# Side-chain replacements in a minibinder against FliT

The binder covered a long, largely helical surface of the flagellar protein FliT from a Verrucomicrobiales bacterium, where aromatic and aliphatic side chains lay among charged ones. All structures and binding outcomes described here came from computation, and none was measured.

Target sequence: MKPPVEESHQDHLSSLQEWQRLTNAETLAIEAGHWDELAQLHTAKGDLKSQMECQDFSSVDPKWKTEIVAGEERNRDLLQEKLDDLQLRLNEGTRSINNIQRVHRAYGHQPLHERQTTPIWHQVT

Starting binder sequence: MSKKEKKEKKKEEMKEFIRKVLKDPELRKIFTESMKKNPDLAKEVKENASSEEYQILLIDVLLEDQEILSLMFDEILKKQ

Predicted starting complex, target first:
Amino acid sequence: MKPPVEESHQDHLSSLQEWQRLTNAETLAIEAGHWDELAQLHTAKGDLKSQMECQDFSSVDPKWKTEIVAGEERNRDLLQEKLDDLQLRLNEGTRSINNIQRVHRAYGHQPLHERQTTPIWHQVT
Amino acid sequence: MSKKEKKEKKKEEMKEFIRKVLKDPELRKIFTESMKKNPDLAKEVKENASSEEYQILLIDVLLEDQEILSLMFDEILKKQ
């Protein structure tokens, strides 16, 4: 028997509840195709994981593990389905994109022009 | 370098950037502040972020990280 290191108001149960809420929000974001929201939820779960590494879960009802694992598996399956669909659609369009980029480069393009033809591979809040 | 190799290099470079942004709160903060200072850039970034090519790369990275998070979560609960 050992007293918890942290106060009870932000202990392990609160972290598990937040994890489940974020996972459920991820399910909704995946289904709706809201990828920027999904990325934000993912980073929030990463931050929460760091907090949870310092907590003790030995007294937690095993039901929590079962439910959280099921939610993770469901989201992974949904993500894979969306990925497969997007890859199929992108393969249909990839030749067109590559041809446009090649023509742009060969036609006399010098530096990368600054208009909005260059993709920005950044997250947006 | 062949066209296929250039395309794959650009995809991997983009995935690595996404990994860094997802894992680094300071980089996210700097990027967010840059977007606030330049609304035209923010609009361009948001429009490009909706592209199917970007969405595929983002989902790829999220699947990698989700598997890692699940394994670590199992380990955390297993310490019971």
């Amino acid at each position: 028997m050992k007293p918890p290191v942290e106060e009870s108001h932000q202990d392990h149960l609160s972290s598990l509840q937040e994890w489940q809420r974020l996972t459920n929000a991820e399910t909704l974001a995946i289904e709706a195709g809201h990828w920027d929201e999904l990325a934000q939820l993912h980073t929030a779960k990463g931050d929460l994981k760091s907090q949870m590494e310092c907590q003790d879960f030995s007294s937690v009802d095993p039901k929590w593990k079962t439910e959280i694992v099921a939610g993770e598996e469901r989201n992974r399956d949904l993500l894979q389905e969306k990925l497969d669909d997007l890859q199929l659609r992108l393969n249909e369009g990839t030749r067109s994109i590559n041809n446009i980029q090649r023509v742009h480069r060969a036609y006399g393009h010098q530096p990368l022009h600054e208009r909005q033809t260059t993709p920005i591979w950044h997250q947006v809040t | 370098m062949s066209k296929k190799e250039k395309k794959e290099k650009k995809k991997e470079e983009m995935k690595e950037f996404i990994r860094k942004v997802l894992k680094d709160p300071e980089l996210r903060k700097i990027f967010t502040e840059s977007m606030k200072k330049n609304p035209d850039l923010a609009k361009e970034v948001k429009e490009n972020a909706s592209s199917e090519e970007y969405q595929i790369l983002l989902i790829d990275v999220l699947l990698e990280d989700q598997e890692i998070l699940s394994l670590m979560f199992d380990e955390i609960l297993k310490k019971q």

The 80-residue binder made most of its contacts through helix 4. The early turns of this helix met target W35, L83, L86 and L90, the middle met target H42, R76 and L79, and the late turns reached target W19, M52 and F57. Each candidate was made from the running best and compared with it.

## E52→A

E52→A was predicted to diminish binding. Binder E52, early in helix 4, had rested against target L86 and R89, and with alanine the complex could not be modelled with confidence. The loss of a long acidic side chain beside an arginine may have mattered. The starting design remained the running best.

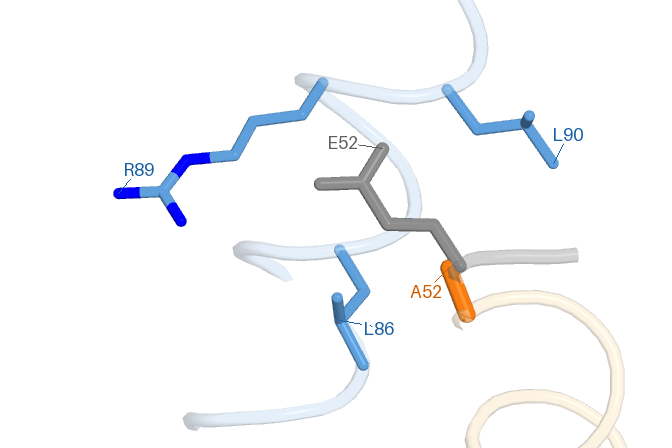
E52→A is overlaid on the earlier pose near target L86, R89 and L90, with the old side chain gray, the new one orange and target residues blue. Dashes in these pictures mark polar contacts in a single prediction; a bond that most other predictions lack is treated as absent in the text.

## F31→L/E44→S

Predicted binding diminished with F31→L/E44→S, and the pair was dropped. Binder F31 in helix 2 had only grazed target I120, while E44 in helix 3 had no persistent partner on the target. The candidate gave no reliable pose, and such sparse contacts did not explain the result.

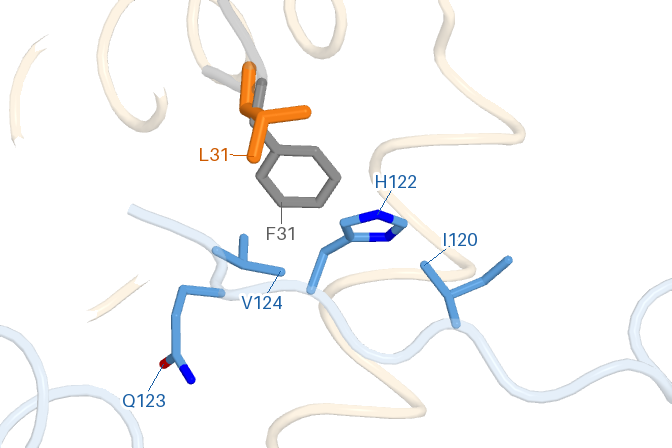
F31→L is overlaid on the earlier pose near target I120, H122, Q123 and V124.

## N48→Y

N48→Y was predicted to diminish binding and was not kept. Binder N48 in helix 3 had made no lasting target contact. With the bulkier tyrosine the binder's placement became uncertain, leaving no structural explanation.

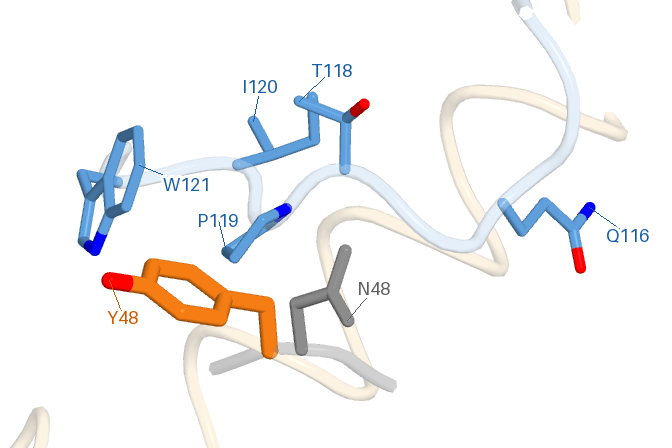
N48→Y is overlaid on the earlier pose beside target Q116 and T118 to W121.

## D40→E

D40→E left predicted binding about the same. Neither acid at this helix 3 position engaged the target consistently, although the pose shifted and binder I76 reached target E53. The starting design stayed in place.

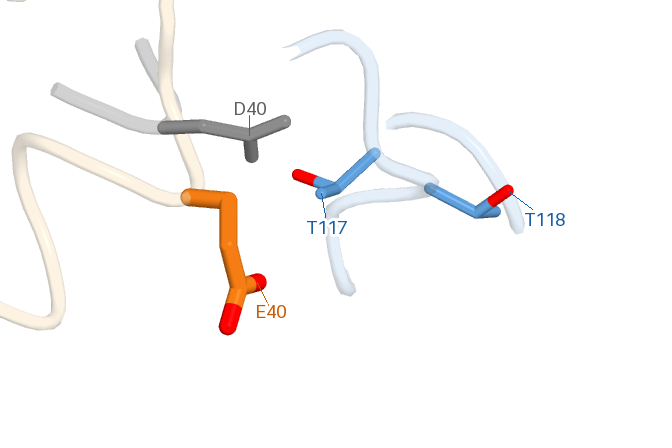
D40→E is shown with target T117 and T118.

## D60→A

D60→A was predicted to boost binding greatly, and this candidate became the running best. Binder D60 in helix 4 had brushed target L83, whereas alanine made no stable contact. In the shifted pose, binder L22 packed against target L83 and binder L62 gained target W35 and A39, while binder R28 left target T43.

A carboxylate is costly to shield from water beside a leucine, and alanine also favors helices. Either effect could have helped the binder settle onto this nonpolar patch.

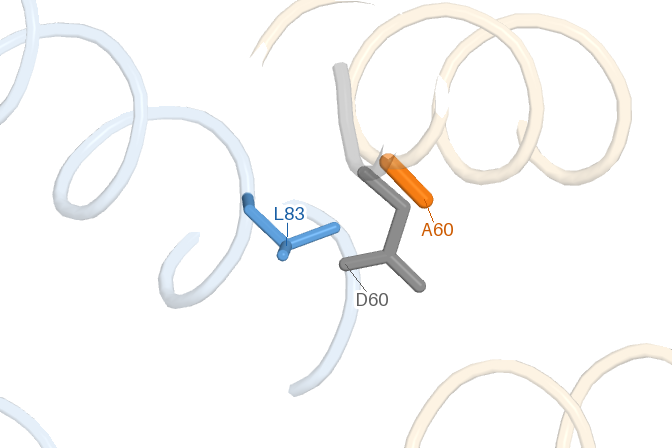
D60→A is shown with target L83.

## E26→D

With E26→D, predicted binding was essentially unchanged. The replacement shortened a helix 2 side chain while preserving its charge. The pose moved, but neither residue held a target contact, and the change was not adopted.

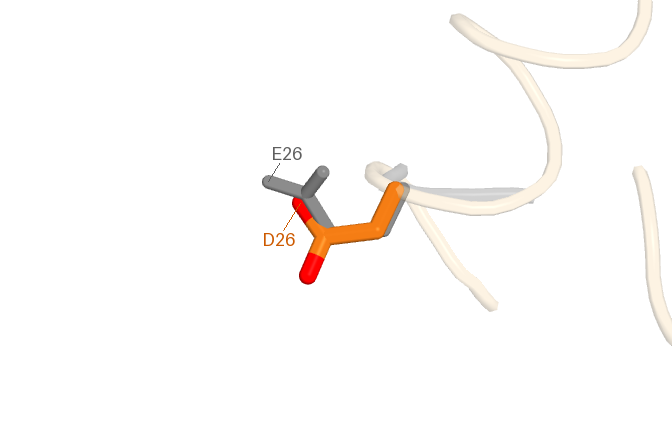
E26→D is shown with the old binder overlaid on the new pose and no target residue close enough to draw.

## L22→N/L62→I

The pair L22→N/L62→I was predicted to diminish binding and was discarded. Binder L22 in helix 1 had packed against target L83 and Q87; asparagine instead made a backbone hydrogen bond with Q87. In helix 4, binder L62 had touched target W35, L38, A39 and H42. Isoleucine retained L38 and H42 but exchanged the others for target L79.

Binder R28 gained a hydrogen bond to target Q87, while binder Q66 lost one to the backbone of target E72. Poorer nonpolar packing at either replaced position was a plausible cause.

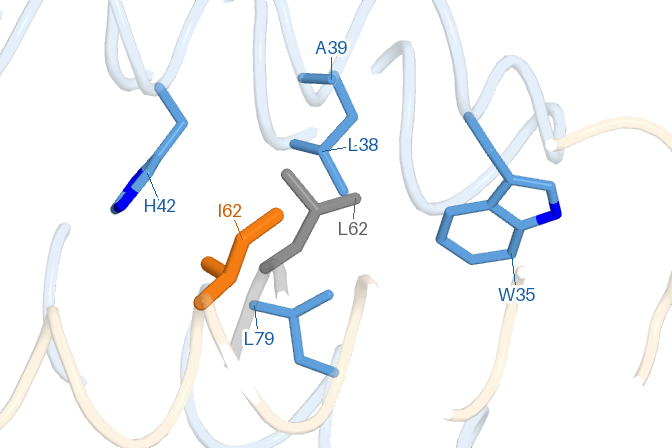
L62→I is shown among target W35, L38, A39, H42 and L79.

## L62→M/F73→K

Binding was predicted to diminish sharply with L62→M/F73→K, so neither replacement was retained. Methionine preserved the contacts of binder L62 except for target W35. Later in helix 4, binder F73 had nestled among target L16, W19, M52 and I68, whereas lysine met only target V69. Binder S70 also lost its hydrogen bond to target E72.

Exchanging an aromatic ring for a charged chain at a hydrophobic pocket seemed the likelier cause, although it was not tested alone.

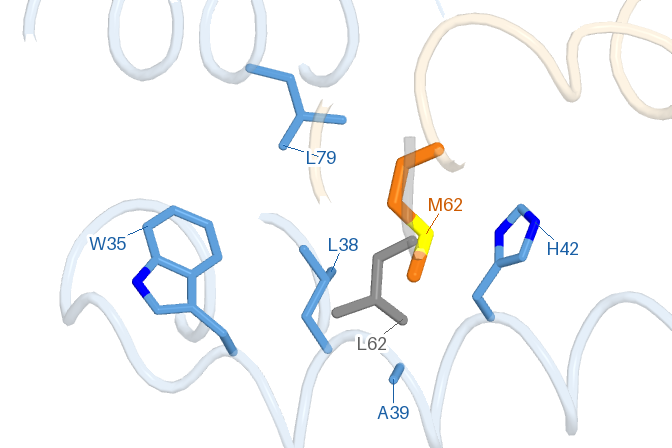
L62→M is shown among target W35, L38, A39, H42 and L79.

## I59→L/L63→Y

I59→L/L63→Y diminished predicted binding and was set aside. Binder I59 had lain against target W35, L79, K82 and L83, and leucine traded L79 for L86. One helical turn later, tyrosine kept the contacts of binder L63 with target R76 and Q80 but traded L79 for L83.

Both positions thus left target L79, and binder L22 and I56 lost target L83. The new shapes may have fitted this leucine-rich strip less well.

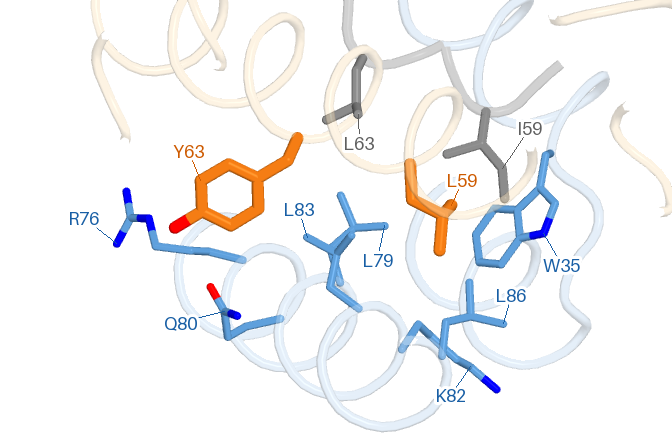
I59→L/L63→Y is shown with target residues including W35, R76, L79, Q80, L83 and L86.

## I56→L

I56→L was predicted to diminish binding. Leucine kept the helix 4 contacts of binder I56 with target L83, L86 and L90 and added Q87, but binder I59 lost target L79. Because the two side chains are isomers, the result suggested that branching mattered here as well as hydrophobicity. Isoleucine was retained.

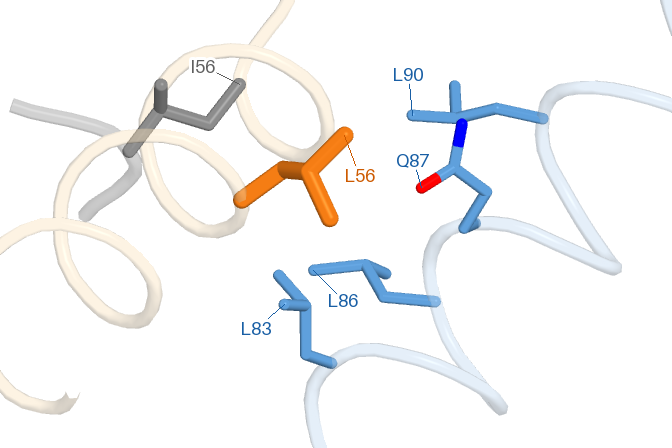
I56→L is shown against target L83, L86, Q87 and L90.

## L77→Q

A candidate carrying L77→Q was predicted to diminish binding and went no further. Near the end of helix 4, binder L77 had packed against target F57 and K65. Glutamine kept K65 and formed a hydrogen bond to it but gave up F57, while binder L62 slipped away from target W35 and A39. An exposed hydrogen bond, competing with water, probably made a poor substitute for nonpolar packing.

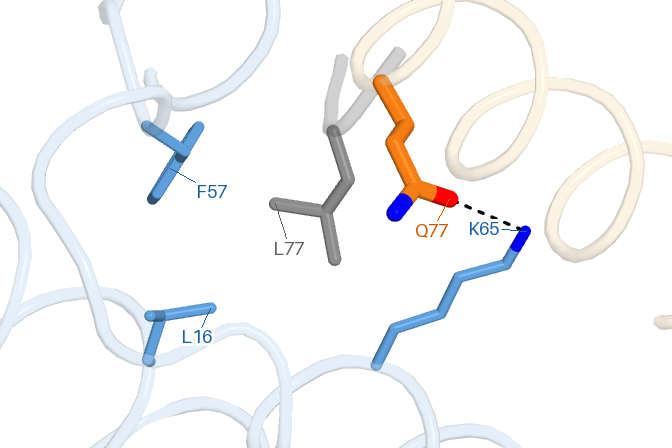
L77→Q is shown with target L16, F57 and K65.

## I59→Q

Predicted binding diminished with I59→Q. Glutamine still touched target W35 and L79 but lost K82 and L83, and binder D65 lost its hydrogen bond to target H42. A polar amide appeared ill suited to these largely hydrophobic surroundings. The D60→A design remained the running best.

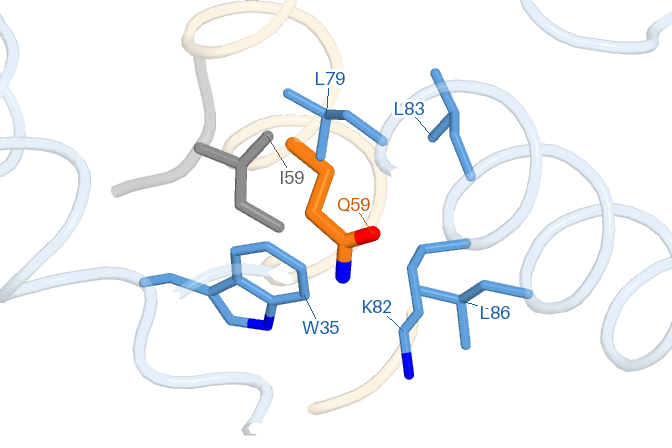
I59→Q is shown among target W35, L79, K82, L83 and L86.

## E53→D

E53→D was predicted to diminish binding and was not carried forward. Binder E53, early in helix 4, had packed against target L90, which aspartate scarcely reached. Target L83 also lost binder I56 and gained binder L63. Since the charge was unchanged, the extra methylene of glutamate may have supplied useful reach, or better helix stability.

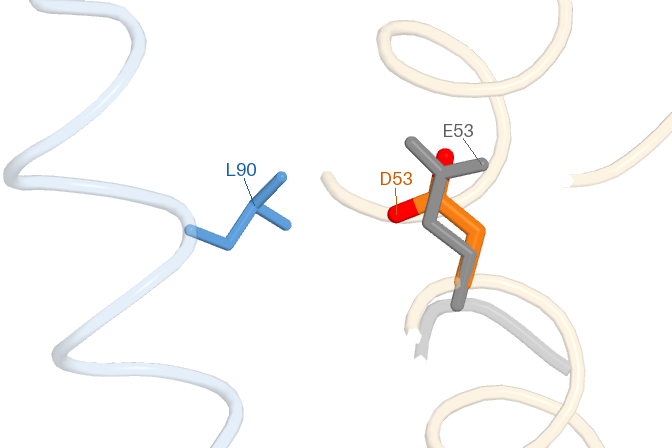
E53→D is shown near target L90, with the old binder overlaid on the new pose.

## Q55→E/I59→V

Q55→E/I59→V was predicted to boost binding, and the pair joined D60→A in the running best. Glutamate preserved the hydrogen bond from binder position 55 to target W35 and added packing against W35 and L86. Valine kept the contacts of binder I59 with target W35 and L83, released L79 and K82, and gained L86.

In the shifted pose, binder R28 and A60 replaced binder L22 and I56 against target L83. Binder R28 also formed a hydrogen bond to target Q87, while binder D65 lost one to target H42. A carboxylate is a good acceptor for the tryptophan NH, and the smaller valine may have allowed closer seating, but neither replacement was tested separately.

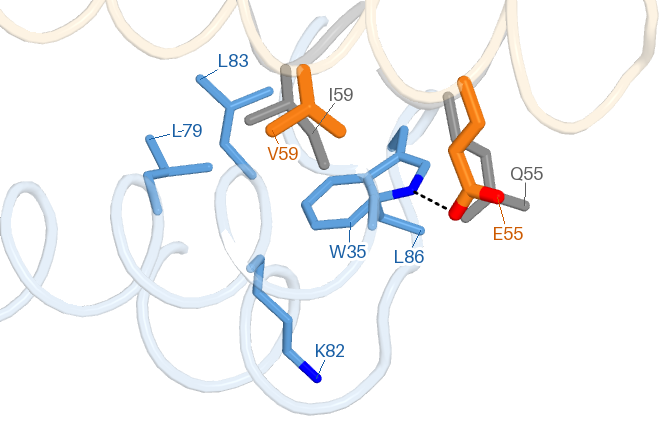
Q55→E/I59→V is shown with target W35, L79, K82, L83 and L86.

## I56→L/L62→V

I56→L/L62→V was predicted to diminish binding severely and was dropped. Binder I56 had covered target L86, Q87 and L90, and binder L62 had covered target W35, L38, A39 and H42. No dependable pose emerged afterward. I56→L alone had been unfavorable in an earlier background, and valine may have been too short to fill the site at position 62.

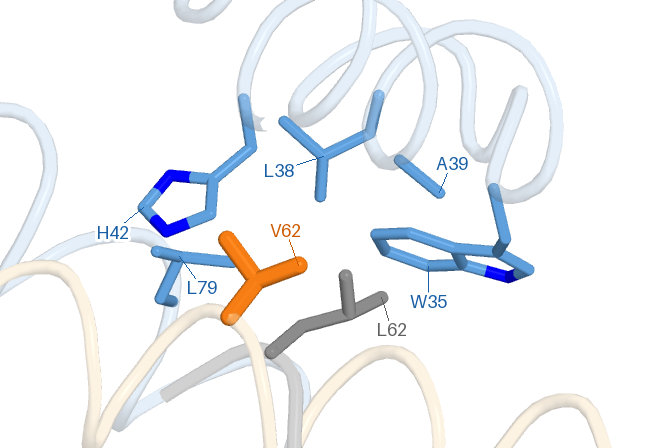
L62→V is overlaid on the earlier pose among target W35, L38, A39, H42 and L79.

## K36→I/D74→G

K36→I/D74→G had little effect on predicted binding. Binder position 36 in helix 2 had no regular target contact with either side chain. In helix 4, glycine removed only a glancing contact between binder D74 and target V69. The running best was unchanged.

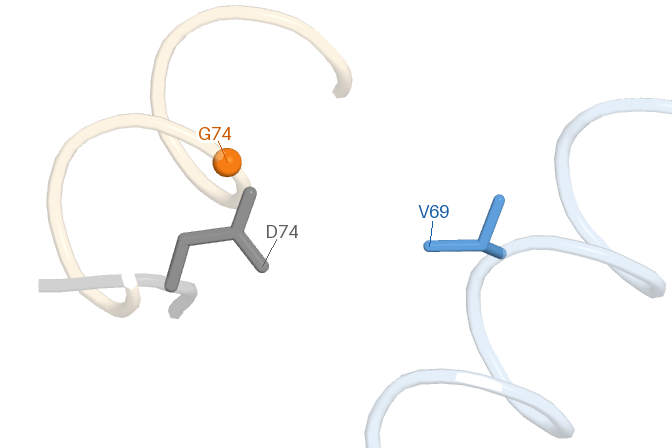
D74→G is shown with target V69.

## I76→S

Binding was predicted to diminish with I76→S, which was not kept. Late in helix 4, binder I76 had packed against target K49, M52, E53 and F57, whereas serine only skimmed K49 and E53. Farther away, binder R28 lost target L83 and Q87, and binder Q66 lost target L79. The small polar side chain probably left the methionine and phenylalanine poorly covered.

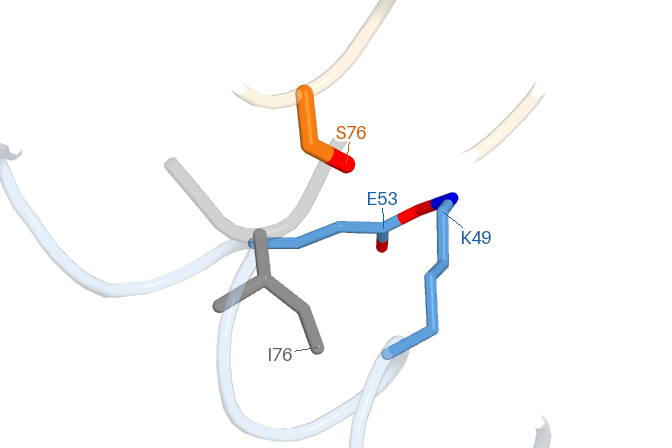
I76→S is shown near target K49 and E53, with the old binder overlaid on the new pose.

## K79→L

K79→L was predicted to diminish binding and was discarded. Neither side chain at this position near the end of helix 4 maintained contact with the target. The pose nevertheless shifted, again separating binder R28 from target L83 and Q87, and binder Q66 from target L79. Local contacts did not account for this.

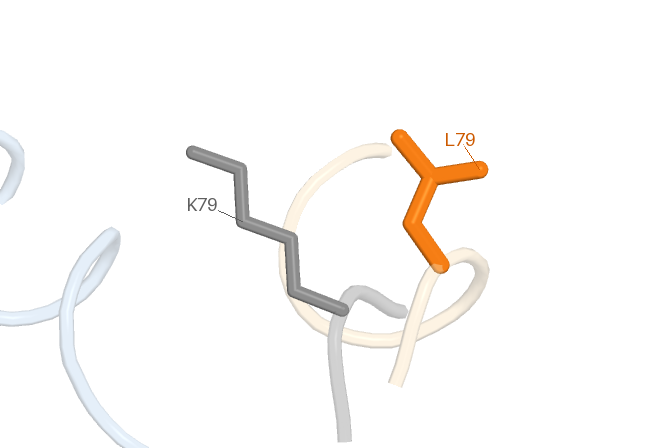
K79→L is shown with the old binder overlaid on the new pose and no target residue near enough to draw.

## The final design and the target's preferences

The best design overall carried Q55→E/I59→V/D60→A. Its interface was modelled with confidence, and its predicted binding was greatly boosted over the start.

Final binder sequence: MSKKEKKEKKKEEMKEFIRKVLKDPELRKIFTESMKKNPDLAKEVKENASSEEYEILLVAVLLEDQEILSLMFDEILKKQ

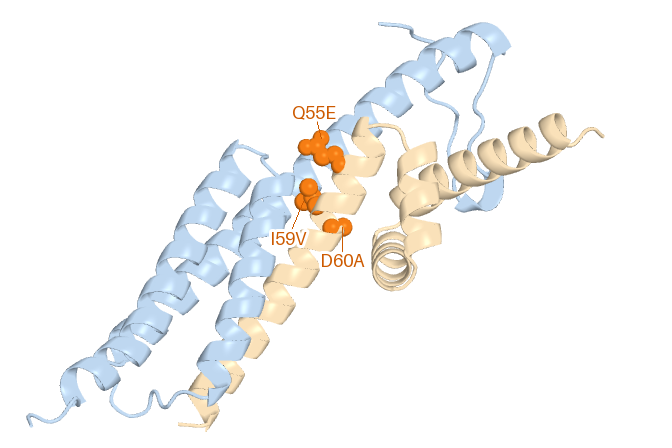
The whole final complex is shown with the target pale blue, the binder pale orange and the side chains that differ from the start as orange spheres.

The predictions favored a long helix with nonpolar side chains at both ends of the site. Around target W35, L83, L86 and L90, they favored binder isoleucine at 56, alanine at 60 and valine at 59, the last together with a glutamate at 55 that hydrogen-bonded to W35. Binder glutamates at 52 and 53 were preferred to the shorter residues tried.

In the middle, binder L62 lay against target W35, L38, A39 and H42, and binder L63 against target R76, L79 and Q80. Every candidate that altered these leucines fared worse, though always with a second replacement. Polar contacts flanked them, including hydrogen bonds from binder Q66 and S70 to target E72 and a salt bridge from binder E67 to target R76. At the far end, the predictions favored aromatic binder F73 against target L16, W19, M52 and I68, with aliphatic binder I76 and L77 covering target F57.

The predictions argued against aspartate at binder position 60, polar residues at 59, 76 and 77, and probably a charge at 73. Even a leucine-for-isoleucine exchange at 56 was disfavored, and no candidate that changed only positions with little or no target contact boosted predicted binding, apart from the one that removed the acid beside target L83.